Student: How does a binder grip a surface that mixes charged side chains, greasy patches and strand backbone? That is the problem on this NYN domain-containing protein from Methylosinus.

The target: MRSCDRSAIFIDGANLHFAVGCLGIDLDYARLLRLLRGGSPAAKVFYYAASTEAQSDGSASRLTDWLAYNGYVVVAKPVAQSVDVFGRRRNIGSIDVDLAVAALAMAEHVEAMTLVSGNGAFRPLIEAVQRKGVRVSVASTIRTRPPIIAEDLRRQADEFIDLADLADEIRRAPFETVGRRSPPRPE

The starting nanobody, numbered sequentially along its chain: QVQLQESGGGSVQAGGSLKLSCAASGRTFSKYAVGWFRQAPGQDREFVATISWSGIKLYADSVKGRFTISRDNAKNTGYLQMNSLKPEDTAVYYCAANLKGISRREEDYDYWGQGTQVTVSS

Folding the sequences together gives this model.
Amino acid sequence: MRSCDRSAIFIDGANLHFAVGCLGIDLDYARLLRLLRGGSPAAKVFYYAASTEAQSDGSASRLTDWLAYNGYVVVAKPVAQSVDVFGRRRNIGSIDVDLAVAALAMAEHVEAMTLVSGNGAFRPLIEAVQRKGVRVSVASTIRTRPPIIAEDLRRQADEFIDLADLADEIRRAPFETVGRRSPPRPE
Amino acid sequence: QVQLQESGGGSVQAGGSLKLSCAASGRTFSKYAVGWFRQAPGQDREFVATISWSGIKLYADSVKGRFTISRDNAKNTGYLQMNSLKPEDTAVYYCAANLKGISRREEDYDYWGQGTQVTVSS
Repeated sequence: MRSCDRSAIFIDGANLHFAVGCLGIDLDYARLLRLLRGGSPAAKVFYYAASTEAQSDGSASRLTDWLAYNGYVVVAKPVAQSVDVFGRRRNIGSIDVDLAVAALAMAEHVEAMTLVSGNGAFRPLIEAVQRKGVRVSVASTIRTRPPIIAEDLRRQADEFIDLADLADEIRRAPFETVGRRSPPRPE
Repeated sequence: QVQLQESGGGSVQAGGSLKLSCAASGRTFSKYAVGWFRQAPGQDREFVATISWSGIKLYADSVKGRFTISRDNAKNTGYLQMNSLKPEDTAVYYCAANLKGISRREEDYDYWGQGTQVTVSS
């Protein structure tokens, strides 16, 4: 009898995009999905993205549309932009809290969790999930200057997975045959 | 700390199969990434495969499609299923463990087994 695999993966979309860009990895999201699921093919993979076009229902980037139709649970939150007193654009709002709340709720239903982010603000989330008896992997990178992952987040995780070590498994194939469809490239 | 013991090595003709086991004793096996490395006579030790405690798997290009790494955390055991063996696969195979996650680099693994001989004759 096979044991039931109970795990979930939470992706900080902006952080991942920045990290793979710094590493020079042209990311294949289909390959990433399969790799992250590993031994848990039924694991849900949540992709968190902030949308700068607030309340534009059904209008998403080509990437988020592709992800939604290709195995990812996309969680998009509209964020507004304002102009500060110096004329710089600033986002009003963040998707980090939304991710954290959902991950804490999911911790009641899984035995393992993967966070794909280097953002140190998630250290308390990892600790809280661990206190519920859930083991947490963090995927990010130390091979950029400066490192994408915060050191205290790396130390908190039960396992650290460096995206640079995954490059050959998650980059797009150098050549695709005519007639095949590829995920859209991020901007 | 963890102690590792490989088993399942031996001699086989080309095209055959072997399954290596890596039994872990000591602390909780489920906290470690497990790696397999091999060393042929006169050559440097090379990466074969690794599996995270969460089940993420990586393989050397030379073994992709022929070898399958797996683990059973309840039995504190890692496995390497080796199919379609070639004489080039002849080597001493080492199991290794790393508390900090998967890596292709042998220097990232802190704990090592004694090795098991695999010989593939033509």

Tutor: Buried polar groups need partners, and hydrophobic ones need a close fit. Initially, the binder's CDR2 lays Trp53 across target strand residues Arg135, Val136, Ser137 and Glu159, with Ile56 against helical Leu35. Binder Lys64 and Arg104 form salt bridges with target Glu169. All structures and outcomes here are computed, and none has been measured.

Student: What do Ser52Leu and Ser54Ala do in CDR2?

Tutor: Together they are expected to hurt, so the start remains the running best. Leucine adds packing against target Glu159 and Ile161, but alanine removes a hydroxyl, and binder Trp53 slips off Val136 and Ser137. Neither edit can be blamed alone.

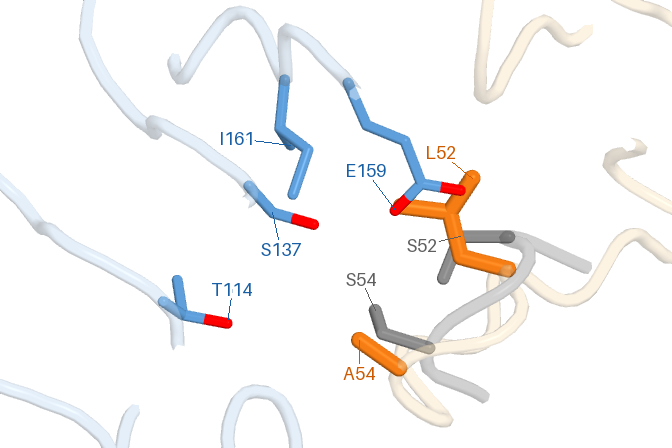
Ser52Leu and Ser54Ala near target Ser137, Glu159 and Ile161, with old side chains gray, new ones orange and target residues blue. The close-ups each come from a single predicted structure, whose polar contacts are dashed; only those that persist from model to model count as bonds in the text.

Student: And Trp53Ile with Gly101Ala in CDR3?

Tutor: Predicted affinity is higher, and this candidate becomes the running best. Isoleucine keeps tryptophan's packing on target Arg135 and Glu159 and its backbone hydrogen bond to Glu159, while giving up the other contacts. Ala101 only grazes target Phe160. Binder Ser54 and Lys100 gain hydrogen bonds to Glu159 and Ala157 respectively, so the loops may settle better, though the credit belongs to the pair.

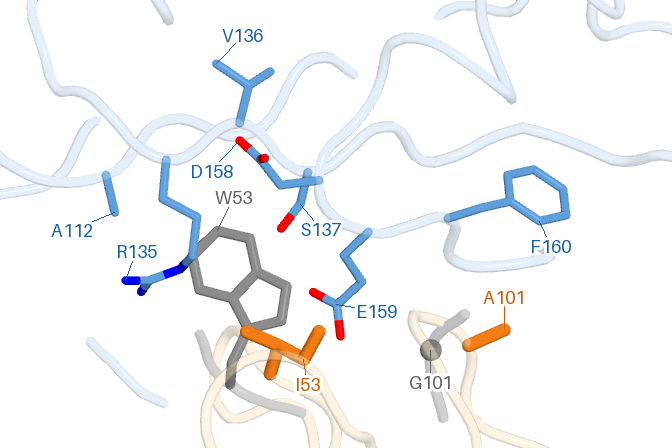
Trp53Ile and Gly101Ala beside target Arg135, Glu159 and Phe160.

Student: What about Arg104Tyr in CDR3?

Tutor: It scores below the running best. Arginine pairs with Glu169 on a target helix, whereas tyrosine merely brushes Asp165. A neutral ring probably cannot replace a positive charge beside these acids.

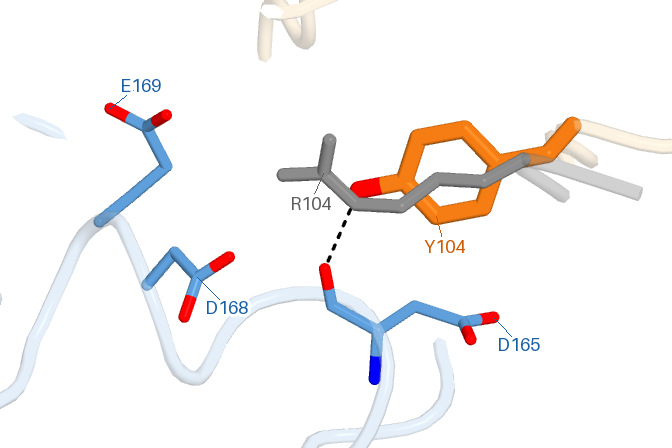
Arg104Tyr near target Asp165 and Glu169.

Student: How does Lys100Val fare in the same loop?

Tutor: It is computed to be strongly unfavorable, with no reliable binding arrangement. Lysine hydrogen-bonds to the backbone of target Ala157, rests against Asp158 and pairs backbone to backbone with Phe160. Short, branched valine has no side-chain donor, which may undo that anchoring.

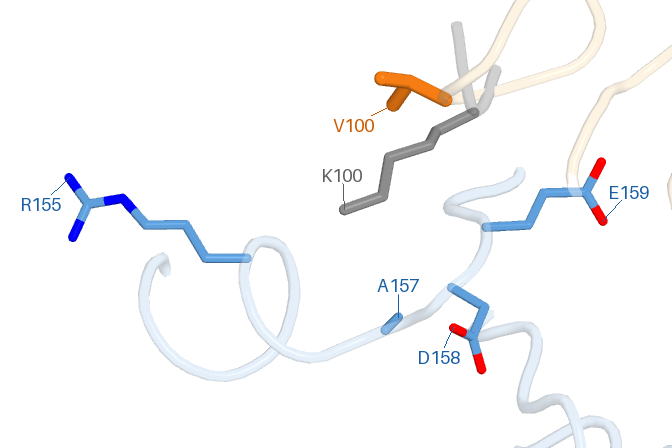
Lys100Val beside target Ala157 and Asp158.

Student: What happens with Ile53Arg?

Tutor: The modelled interaction gets weaker. Arginine retains isoleucine's contacts and adds a hydrogen bond to the backbone of target Asp158, but it brings positive charge close to target Arg135. Binder Lys100 also loses its packing on Asp158. Repulsion plausibly outweighs the extra bond.

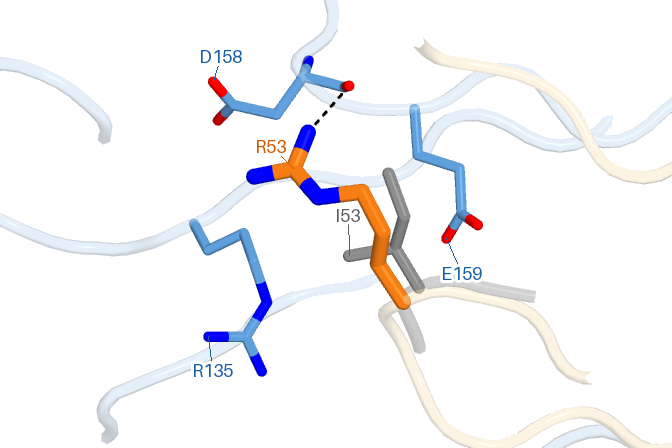
Ile53Arg among target Arg135, Asp158 and Glu159.

Student: And Ser52Lys with Ser54Gly?

Tutor: They are expected to hurt greatly, and the complex cannot be placed with confidence. In the running best, Ser54 hydrogen-bonds to target Glu159 and Ser52 just touches it. Lysine might crowd the loop, or glycine might loosen it; the pair leaves that open.

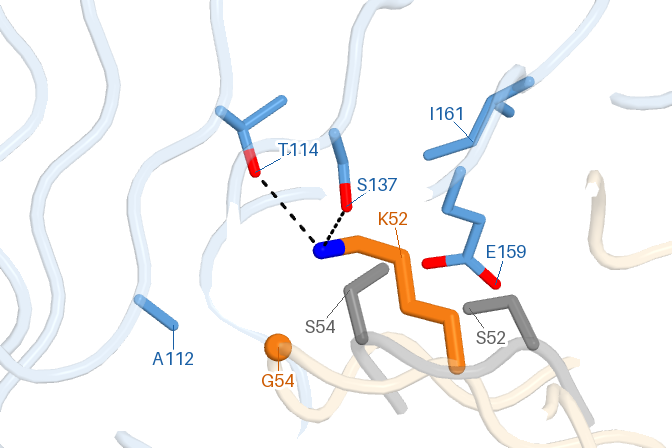
Ser52Lys and Ser54Gly near target Ser137, Glu159 and Ile161.

Student: What does Leu58Ile do in CDR2?

Tutor: Predicted affinity is about the same, so the running best stands. Packing shifts along the target helix from Leu166 and Glu169 to Asp165 and Leu166, and binder Arg104 gains a hydrogen bond to Asp165's backbone. Either branching pattern seems to fit.

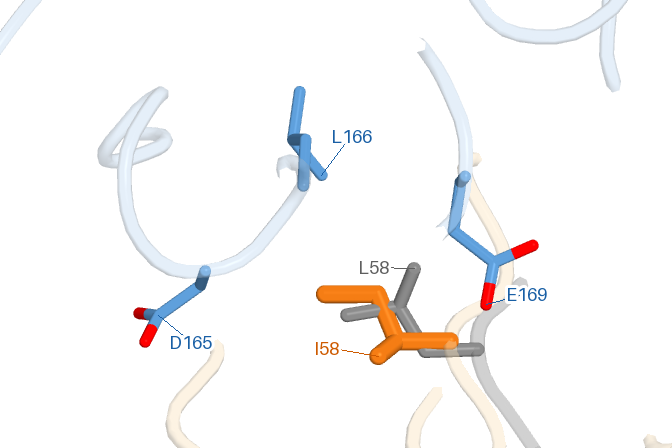
Leu58Ile against target Asp165, Leu166 and Glu169.

Student: And Gly55Ser, also in CDR2?

Tutor: It scores roughly level and is not kept. Like glycine, serine only skims the target loop at Gly38 and Gly39, apparently finding no partner for its hydroxyl.

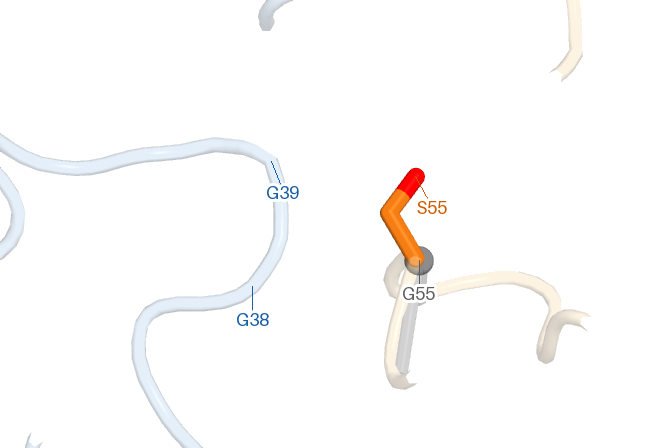
Gly55Ser beside target Gly38 and Gly39.

Student: What about Leu58Ser?

Tutor: The modelled interaction is essentially unchanged, and leucine stays. Serine gives up packing on target Leu166 but hydrogen-bonds to Glu169. Meanwhile binder Ile56 reaches Leu166, and the backbone of binder Tyr59 bonds to Glu169. These gains may offset the lost hydrophobic contact.

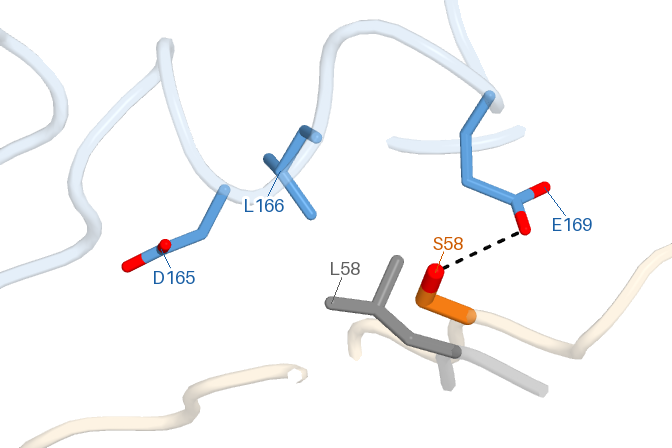
Leu58Ser near target Leu166 and Glu169.

Student: How do Ser52Tyr and Leu58Trp fare?

Tutor: They score far below the running best, with no dependable model of the complex. Large rings replace a serine near target Glu159 and a leucine against Leu166 and Glu169. Crowding is plausible at either position.

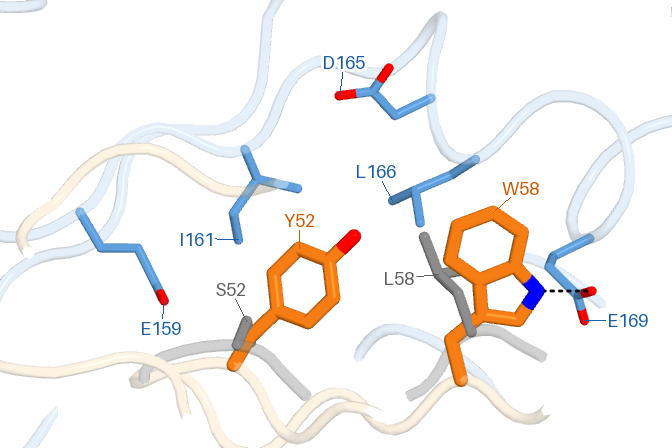
Ser52Tyr and Leu58Trp near target Glu159, Leu166 and Glu169.

Student: What about Ile102Met in CDR3?

Tutor: This edit is computed to be favorable and joins the running best. Isoleucine makes only glancing contact with target Phe160, Ile161, Asp165 and Leu166, whereas methionine packs against Ile161. Its flexible, unbranched chain probably fits that hydrophobic strand residue more closely.

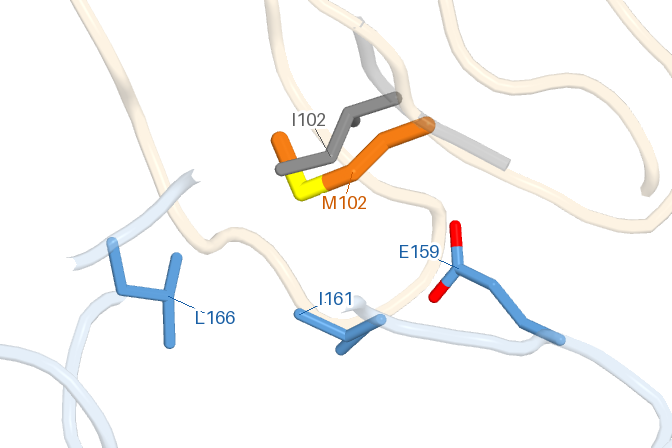
Ile102Met near target Ile161 and Leu166.

Student: And Ser52Asn with Ser54Tyr?

Tutor: Predicted affinity is much lower, and no convincing pose emerges. Both serines lie close to target Glu159 and Ile161, with Ser54 also near Thr114 and Ser137. Tyrosine may be too big there, but asparagine's share is unknown.

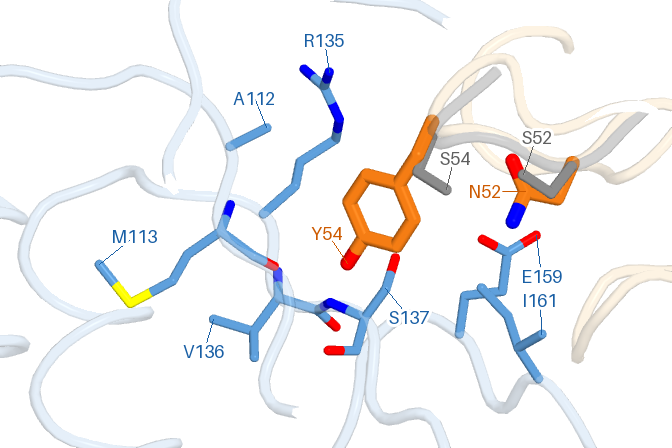
Ser52Asn and Ser54Tyr laid onto the earlier design's pose, near target Ser137, Glu159 and Ile161.

Student: What do Leu58Arg and Tyr59Trp do in CDR2?

Tutor: The modelled interaction gets far weaker, leaving the binder's placement uncertain. Leu58 sits against target Asp165, Leu166 and Glu169, while Tyr59 lightly touches Glu169. Those acids would seem to suit arginine, so the earlier contacts do not explain the result, though added bulk might.

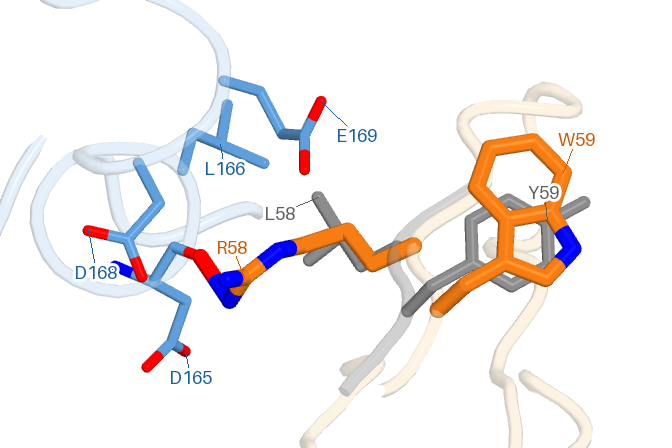
Leu58Arg and Tyr59Trp beside target Asp165, Leu166 and Glu169.

Student: How about Ser54Thr?

Tutor: It is expected to help greatly and is carried into the running best. Serine makes only light contacts here, whereas threonine hydrogen-bonds to Thr114 on a target strand. In CDR3, Lys100 and Met102 gain backbone-to-backbone bonds with target Asp158 and Phe160 respectively. The added methyl may orient the hydroxyl and steady the whole interface.

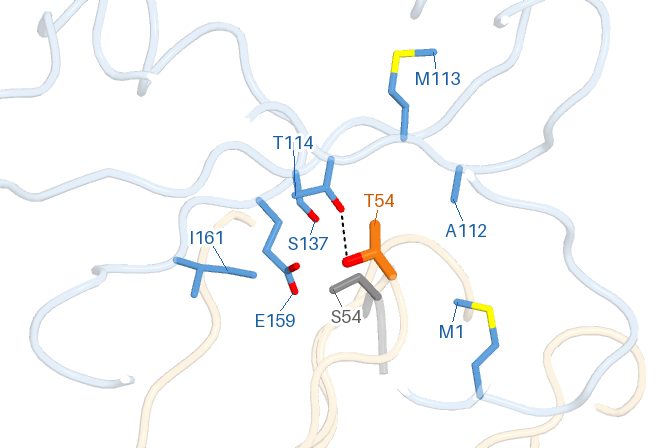
Ser54Thr near target Thr114, Ser137 and Glu159.

Student: And Ile56Phe in CDR2?

Tutor: That is computed to be unfavorable. Isoleucine packs against target Leu35 and Leu36; phenylalanine leaves Leu35 and reaches Thr114 and Ile161. Binder Thr54 gains contacts, but binder Ser30 and Lys100 lose backbone hydrogen bonds to Arg135 and Asp158 respectively. The ring may nudge the nanobody out of register.

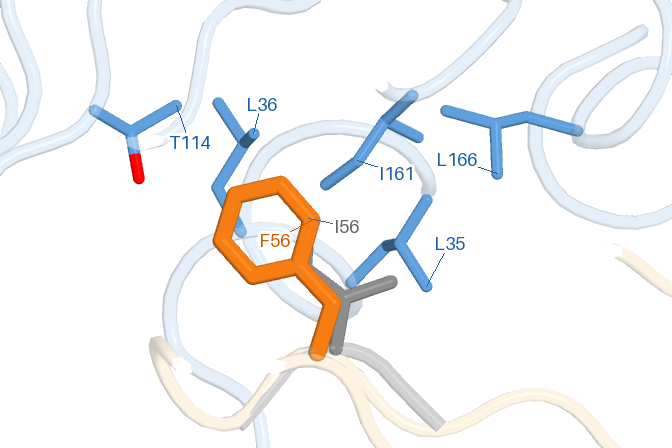
Ile56Phe among target Leu35, Leu36, Thr114 and Ile161.

Student: What about Ser52Arg with Lys100Gln?

Tutor: This candidate scores far below the running best and yields no trustworthy pose. Lys100 bonds to the target backbone at Arg155, Ala157, Asp158 and Phe160, and shorter, neutral glutamine may not sustain that network. Arginine could also crowd Ser52's place beside Glu159 and Ile161, so the cause is unresolved.

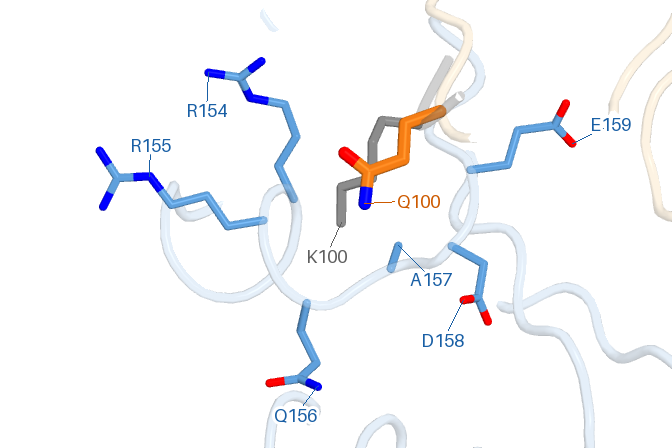
Lys100Gln beside target Arg155, Ala157 and Asp158.

Student: Which design comes out best overall?

Tutor: The one carrying Trp53Ile, Ser54Thr, Gly101Ala and Ile102Met. Its predicted affinity is far higher than the start's, and its interface is modelled with confidence.

Its sequence: QVQLQESGGGSVQAGGSLKLSCAASGRTFSKYAVGWFRQAPGQDREFVATISITGIKLYADSVKGRFTISRDNAKNTGYLQMNSLKPEDTAVYYCAANLKAMSRREEDYDYWGQGTQVTVSS

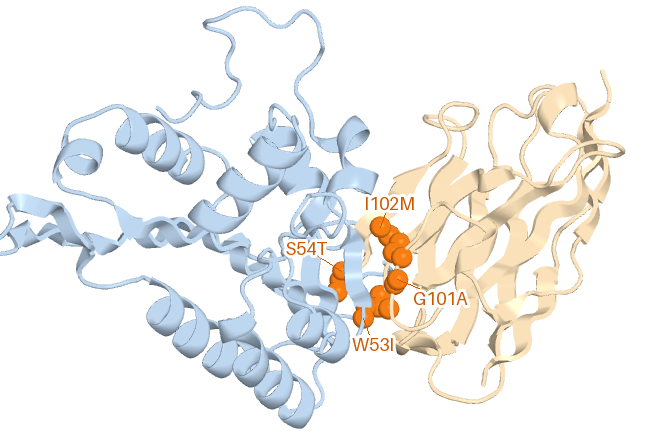
The final complex, with the target pale blue, the binder pale orange and side chains that differ from the start as orange spheres.

Student: So what does this target want from a binder?

Tutor: The predictions favor hydrogen bonds to the target backbone from Arg155 to Phe160, with modest hydrophobic side chains alongside. In CDR3, that means Lys100 as the anchor, flexible Met102 against target Ile161, and positive Arg104 joining framework Lys64 at target Glu169. In CDR2, they favor Thr54's hydroxyl toward target Thr114, uncharged Ile53 against Glu159, and aliphatic Ile56 against Leu35 and Leu36. Binder position 55 tolerates serine, and position 58 accepts isoleucine or serine.

They disfavor arginine at binder position 53 near target Arg135, valine at 100, and the aromatic replacements at 56 and 104. Keeping Ser52 small also looks prudent, although every larger residue there comes with a second edit.